Designing a minibinder against an Aeromonas class I SAM-dependent methyltransferase

Target sequence: MVAPRRLLDVGAGSGRDAAFLAGLNSGNNVVAVEPCHALSALGQHHTRTLAVTWVNDSMPALSHVIGPFDLILLSAVWMHLSLADRPLALARLGELLSPQGYLVLSLRFPVSEQEARERAMFPVSLEEVECLARKEGLTILHASALQQDVMACGELSWQSLILGGTHARLP

Starting binder: MTIEEDFEELKKLVGISDEEMREIIIKALKFFKDFYGTYDVDNVDDFSKEELFEILKNDEDLFKMAFTAIIMKKINQ

Structure prediction before any mutation:
Amino acid sequence: MVAPRRLLDVGAGSGRDAAFLAGLNSGNNVVAVEPCHALSALGQHHTRTLAVTWVNDSMPALSHVIGPFDLILLSAVWMHLSLADRPLALARLGELLSPQGYLVLSLRFPVSEQEARERAMFPVSLEEVECLARKEGLTILHASALQQDVMACGELSWQSLILGGTHARLP
Amino acid sequence: MTIEEDFEELKKLVGISDEEMREIIIKALKFFKDFYGTYDVDNVDDFSKEELFEILKNDEDLFKMAFTAIIMKKINQ
Repeated sequence: MVAPRRLLDVGAGSGRDAAFLAGLNSGNNVVAVEPCHALSALGQHHTRTLAVTWVNDSMPALSHVIGPFDLILLSAVWMHLSLADRPLALARLGELLSPQGYLVLSLRFPVSEQEARERAMFPVSLEEVECLARKEGLTILHASALQQDVMACGELSWQSLILGGTHARLP
Repeated sequence: MTIEEDFEELKKLVGISDEEMREIIIKALKFFKDFYGTYDVDNVDDFSKEELFEILKNDEDLFKMAFTAIIMKKINQ
């Protein structure tokens, strides 16, 4: 029997990623966090036959989320955190992450001054994530190649990062 | 860095075989086919590694799902 796994999907939207994660293995239990009630309602419907629990909550505090989690996913979320909120968010995610857990997050490039003003987006960098992660005992285990966003006609790129607490588990 | 190099690094990080990695990517592709209906192919199980990587290059959401699913393999070991 496979041990049950707890997974956190932050900014779960209408539930696509949460549904995928819940379906990967029968022992997966997904907590889906979405502050928008309309998106959360769609997601609850889409995941109604799956092991997904929906929580109305938001970063940086995630005050109603109970850890630990074996995987935490931040898909298209990081650029929406202000520079002041990012350290608070990563500290909270570190608290929620199990000692052997992994944090997967995506970085969106670019963020223009206009987007910052109009869409509540803030510039991202790998160097910033590395610095903040180190303060929480996390390191970047892998940073992907840039992947172009097909829907944006090649004007946007994404980079996926894997963070973990490798120093606590070195043989 | 290429997508091929990405998945080779992930394969090493997780400690899985080429066949295990291929199976995970195909599982993600099947999910997208069922969820979106965007991949109208007769038999995704017959795709070569090269064909799968070409699809991943052109679909960032699929790339992310495959990427995340590979890490889940580590968690379940």

The site combined a helical stretch of the target, including Arg16, Asp17, Phe20 and Leu24, with strands bearing Leu71, Leu73, Tyr102, Val104, His142 and Ile162. The binder met it mainly through its fourth helix. All structures and outcomes were computed, and none was measured. Below, changed residues are the binder's, and the partners they touch are the target's.

The first mutant changed Glu9 to Lys, Phe63 to Met and Lys64 to Asn. Glu9 had hydrogen-bonded to His142, Phe63 had rested against Ser144 and Gln147, and Lys64 had formed a salt bridge with Asp17. Predicted association was on par with the working design. The His142 bond and the salt bridge went, Met63 kept Gln147, and Asn64 bonded to Ser160, perhaps compensating. The changes were dropped.

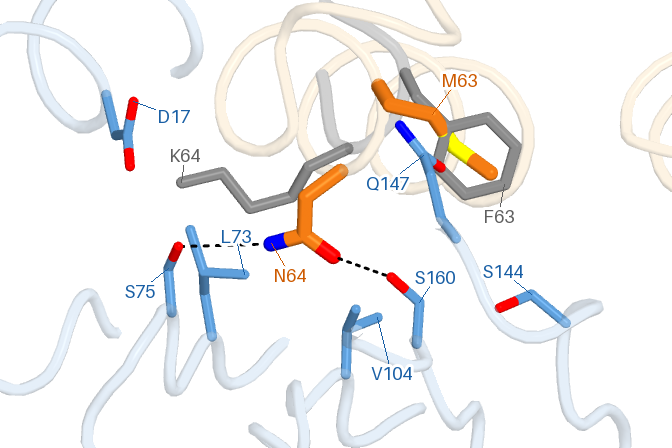
Lys64 to Asn and Phe63 to Met near Asp17, Gln147 and Ser160, with old side chains gray, new ones orange and target residues blue. Each close-up shows one of several predicted models, with close polar atoms joined by dashes; some don't hold up in repeat predictions, and the text doesn't count them.

Next came Ile3 to Arg, Asp6 to Tyr and Thr68 to Lys. Ile3 had grazed Gln147, Asp6 had bonded to His142 and the Ala145 backbone, and Thr68 had sat loosely among Leu21, Leu71, Leu73 and Val104. The prediction was a setback. Arg3 bonded to the Gln148 backbone, but Tyr6 lost Ala145. Lys68 reached Asp17, though placing a charge in such greasy surroundings may have been costly.

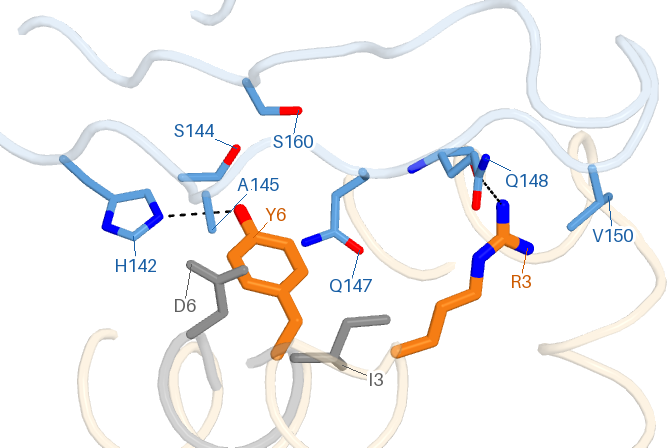
Asp6 to Tyr and Ile3 to Arg beside His142, Ala145 and Gln148.

Another mutant carried Met72 to Phe, Lys74 to Arg and Ile75 to Val. Met72 had touched Leu7, Leu24 and Leu71, while Lys74 and Ile75 had shared Tyr102. Modelled binding was essentially unaffected. Phe72 spread toward Arg5, Asn25 and Asn28, Arg74 kept Tyr102, and both Phe72 and Val75 lost Leu71. Gains and losses possibly cancelled, and nothing was retained.

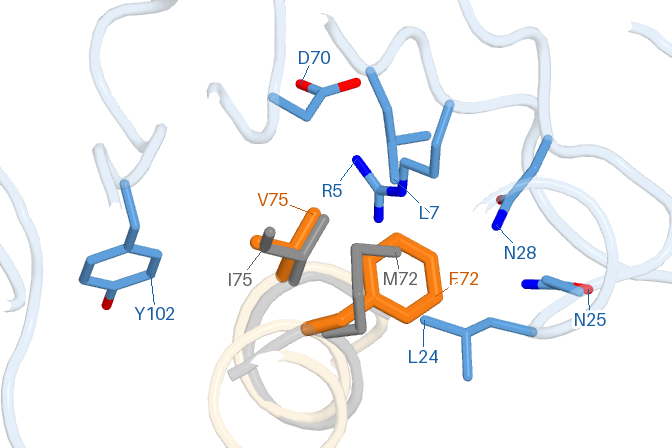
Met72 to Phe and Ile75 to Val with Arg5, Leu24 and Tyr102.

Phe35 to Met, Asn58 to Asp and Ala69 to Glu followed. Phe35 had lain against Arg16, Asn58 had brushed Val150, and Ala69 had touched Phe20 and Leu24. The predicted advantage went to the working design. Met35 shifted to His46, Asp58 had no steady partner, and Glu69 bonded to Asn25 but lost Phe20. A carboxylate probably suited that nonpolar helix face poorly.

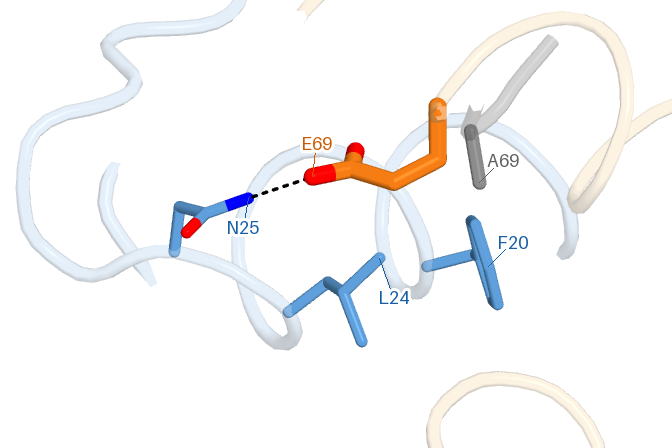
Ala69 to Glu near Phe20, Leu24 and Asn25.

Glu60 to Gly, Lys64 to Arg and Phe67 to Asp were tried together. Glu60 had sat near the like-charged Asp149, Lys64 had paired with Asp17, and Phe67 had covered Val104, His142 and Ile162. Affinity was expected to stay put. Gly60 removed a repulsion, but Arg64 lacked the salt bridge and Asp67 scarcely reached the target. The contacts did not explain this tolerance, and the working design stood.

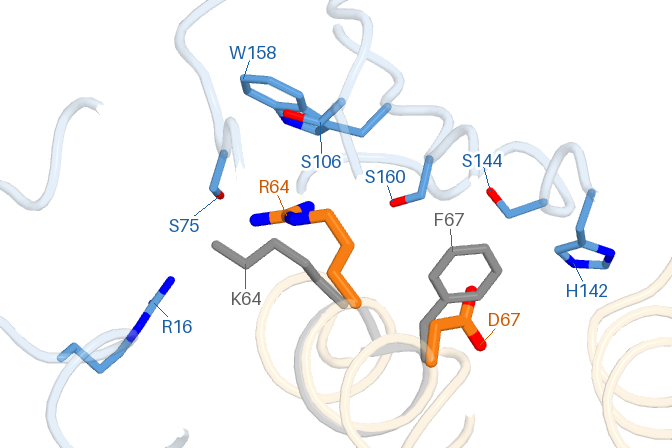
Lys64 to Arg and Phe67 to Asp with Arg16, His142 and Ser144.

The next mutant combined Leu13 to Phe, Glu60 to Asn and Ile71 to Val. Leu13 had only skimmed Leu141, His142 and Ile162, Glu60 had touched Trp158 near Asp149, and Ile71 had met Tyr102 and Ile162. The computed effect on binding was an improvement. Phe13 settled against Tyr102, Leu141 and Ile162, Val71 added Val104, and Asn60 kept Trp158 without the repulsion. Fuller hydrophobic packing and charge relief plausibly outweighed the loss of the Lys64 salt bridge. This became the working design.

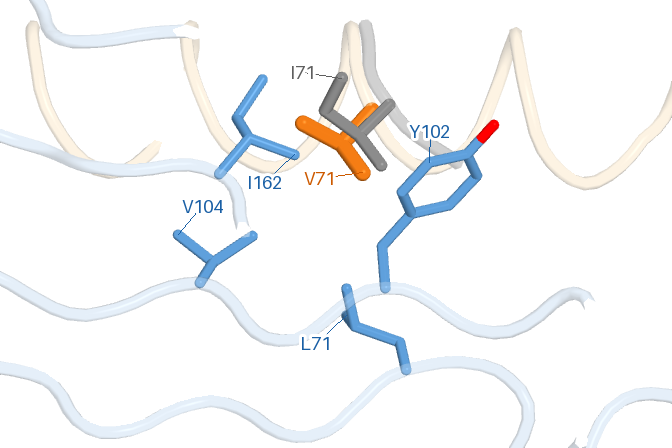
Ile71 to Val among Tyr102, Val104 and Ile162.

Then came Tyr36 to Phe, Met65 to Thr and Val71 to Ala. Tyr36 had bonded to Arg16, Met65 had touched Arg16 and Phe20, and Val71 had spanned Tyr102, Val104 and Ile162. Association was predicted to be disfavored. Phe36 lacked the bonding hydroxyl, Thr65 kept only Phe20, and Ala71 only Ile162. The smaller side chains likely left the interface underfilled.

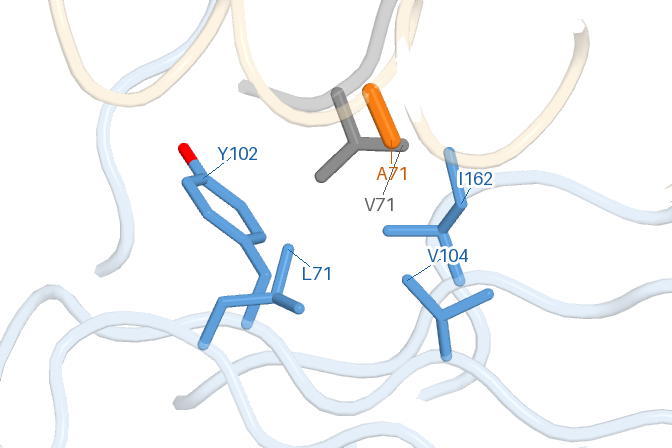
Val71 to Ala facing Tyr102, Val104 and Ile162.

Leu10 to Phe, Phe63 to Leu and Met72 to Phe altered residues touching, respectively, His142, the Ser144 loop and the target's leucine cluster. The model indicated a setback. Phe10 reached Ile162 while the binder's Phe13 lost Ile162 and Tyr102, suggesting competition between the rings. Leu63 lost Ser144, and Phe72 again left Leu71.

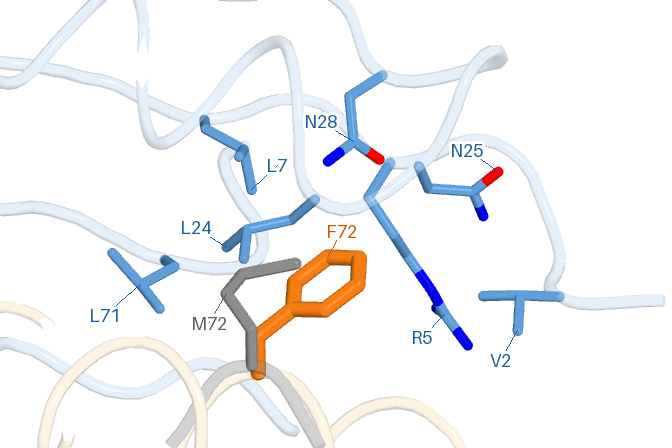
Met72 to Phe beside Leu7, Leu24 and Leu71.

A further mutant had Lys64 to Ser, Ile75 to Trp and Asn76 to Arg. Lys64 had leaned on Trp158, Ile75 had touched Arg5, Asp70, Leu71 and Tyr102, and Asn76 had bonded to Arg5 and Asn25. Predicted binding was poorer. Ser64 made little contact, Trp75 traded Leu71 for Gly101, and Arg76 lost both bonds, possibly repelled by Arg5.

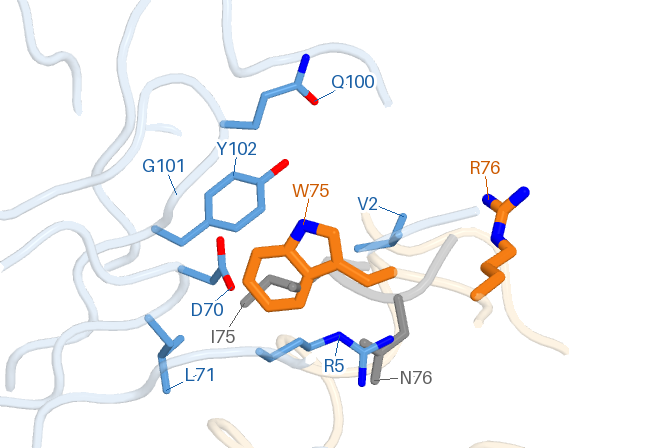
Ile75 to Trp and Asn76 to Arg near Arg5, Leu71 and Tyr102.

Ile3 to Asn, Tyr36 to Glu and Ile75 to Phe replaced a glancing contact with Gln147, a bond to Arg16 and packing that included Leu71. The working design held the computed advantage. Asn3 bonded to Gln147 and Glu36 formed a salt bridge with Arg16. However, Phe75 lost Leu71 and the binder's Asn76 lost its Arg5 bond, so a ring may have fitted this corner badly.

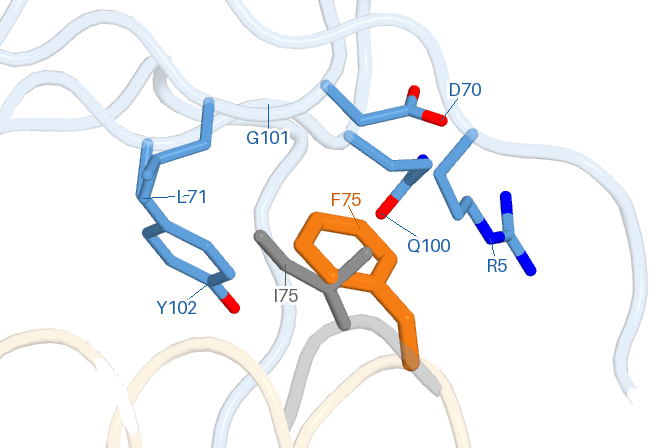
Ile75 to Phe with Arg5, Asp70, Leu71 and Tyr102.

Tyr36 to Glu was also combined with Asn60 to Pro and Lys64 to His. Tyr36 had bonded to Arg16, and the other two had touched Trp158. Modelled affinity stayed about level. Glu36 again paired with Arg16, Pro60 touched Asp149 and Trp158, and His64 met Leu73 and bonded to Ser75 and Ser160. Why these contacts brought no gain was unclear, and the mutant was set aside.

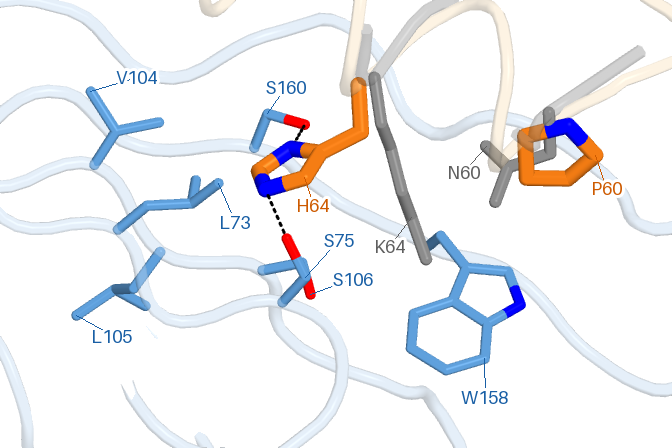
Lys64 to His and Asn60 to Pro near Leu73, Ser75, Trp158 and Ser160.

Next were Leu10 to Ala, Tyr36 to Ile and Lys57 to Gly. Leu10 had touched His142, Tyr36 had bonded to Arg16, and Lys57 had brushed Gln148 and Val150. The predicted effect was a reduction in binding. Ala10 fell short of the target and Ile36 could not hydrogen-bond, either of which might have mattered. Gly57 stayed peripheral but may have loosened its helix.

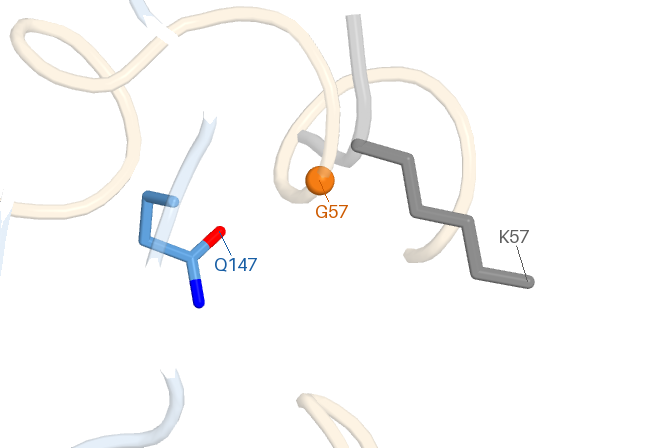
Lys57 to Gly near Gln147.

Another mutant joined Lys64 to His, Met65 to Leu and Thr68 to Ile. Lys64 had touched Trp158, Met65 had touched Arg16 and Phe20, and Thr68 had hardly reached its nonpolar neighbors. Predicted association was favored over the working design. His64 bonded to Asp17 and touched Leu73, Leu65 kept Phe20, and Ile68 nestled against Phe20, Leu21 and Leu73. Filling that hollow with a nonpolar side chain was a plausible cause, though it was not isolated. All three changes were carried forward.

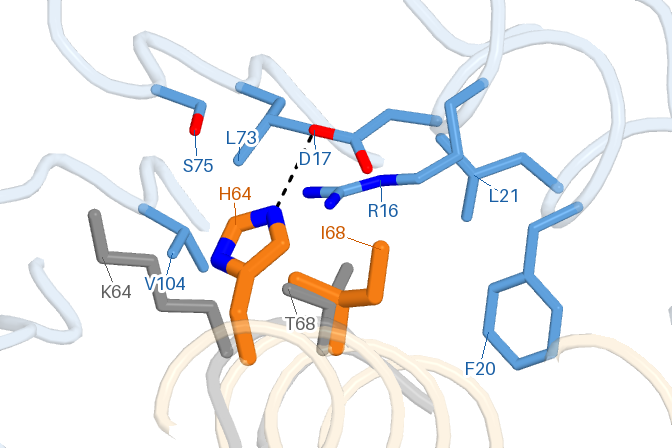
Lys64 to His and Thr68 to Ile with Asp17, Phe20, Leu21 and Leu73.

Leu10 to His, Phe67 to Tyr and Ile68 to Trp followed. Leu10 and Phe67 had shared His142, and Ile68 had occupied the hollow. Affinity was expected to decrease sharply. His10 kept His142, and Tyr67 bonded to it while the binder's Asp6 lost its own bond there. Trp68 abandoned Phe20 and Leu21 for Ser75, Val104 and Ser160, suggesting it was too large for the hollow.

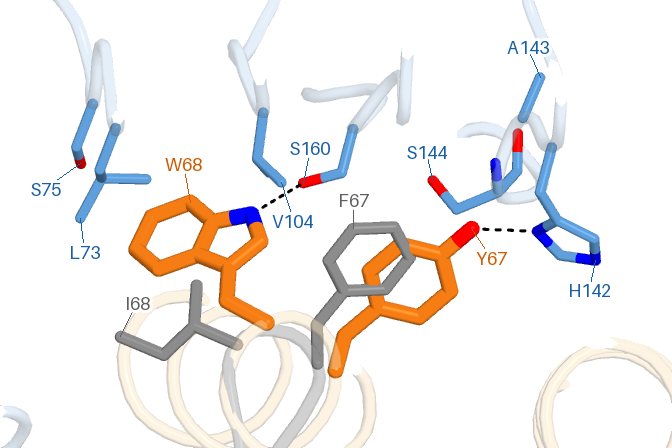
Phe67 to Tyr and Ile68 to Trp near Leu73, Val104, His142 and Ser160.

Asp6 to Glu, Ile68 to Thr and Asn76 to Lys changed residues that had engaged His142 and Ala145, the hollow, and Arg5 and Asn25, respectively. The computed result was a setback. Glu6 kept its hydrogen bonds, but Thr68 barely met the hollow's walls and Lys76 had no steady partner. Those two losses probably contributed.

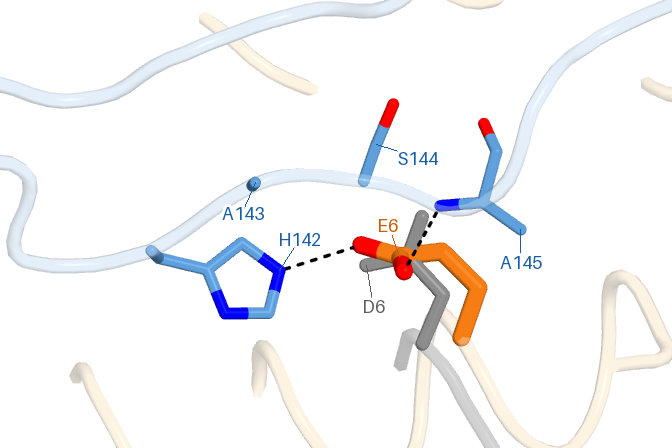
Asp6 to Glu beside His142, Ser144 and Ala145.

The best design carried Phe13, Asn60, His64, Leu65, Ile68 and Val71. It had a confidently modelled interface and was predicted to bind better than the start.

Final binder: MTIEEDFEELKKFVGISDEEMREIIIKALKFFKDFYGTYDVDNVDDFSKEELFEILKNDNDLFHLAFIAIVMKKINQ

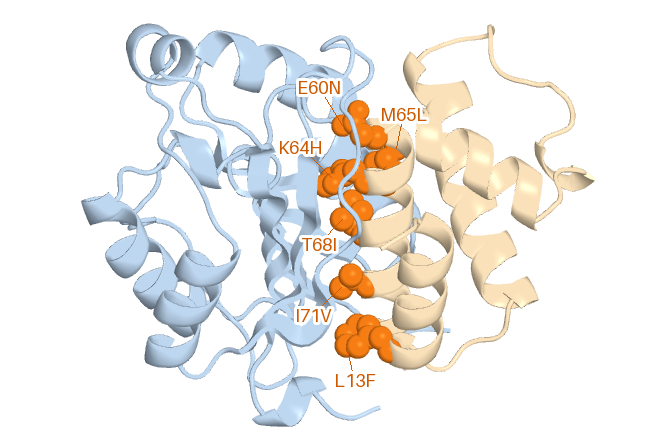
The final complex, with the target pale blue, the binder pale orange and side chains differing from the start as orange spheres.

Because changes came in groups, individual preferences remained inferences. The predictions favored a snug hydrophobic core, with binder Ile68 and Leu65 on the target's Phe20, Phe13 and Val71 on its Tyr102 and Ile162, Leu10 on its His142, and Met72 and Ile75 on its Leu71. Binder Phe67 packed broadly, although one mutant tolerated its loss.

Around that core, the predictions favored short polar binder residues: Asp6 toward the target's His142 and Ala145, Asn76 toward its Arg5 and Asn25, and a neutral residue at 60 near its Asp149. Binder position 64 accepted several polar side chains, and Asp61, never varied, paired with the target's Arg16. The choices to avoid, each seen in mutants predicted to bind less well, were rings at binder positions 10 and 75, Trp or polar residues at 68, Glu at 69, Ala at 10 or 71, and positive charge at 76.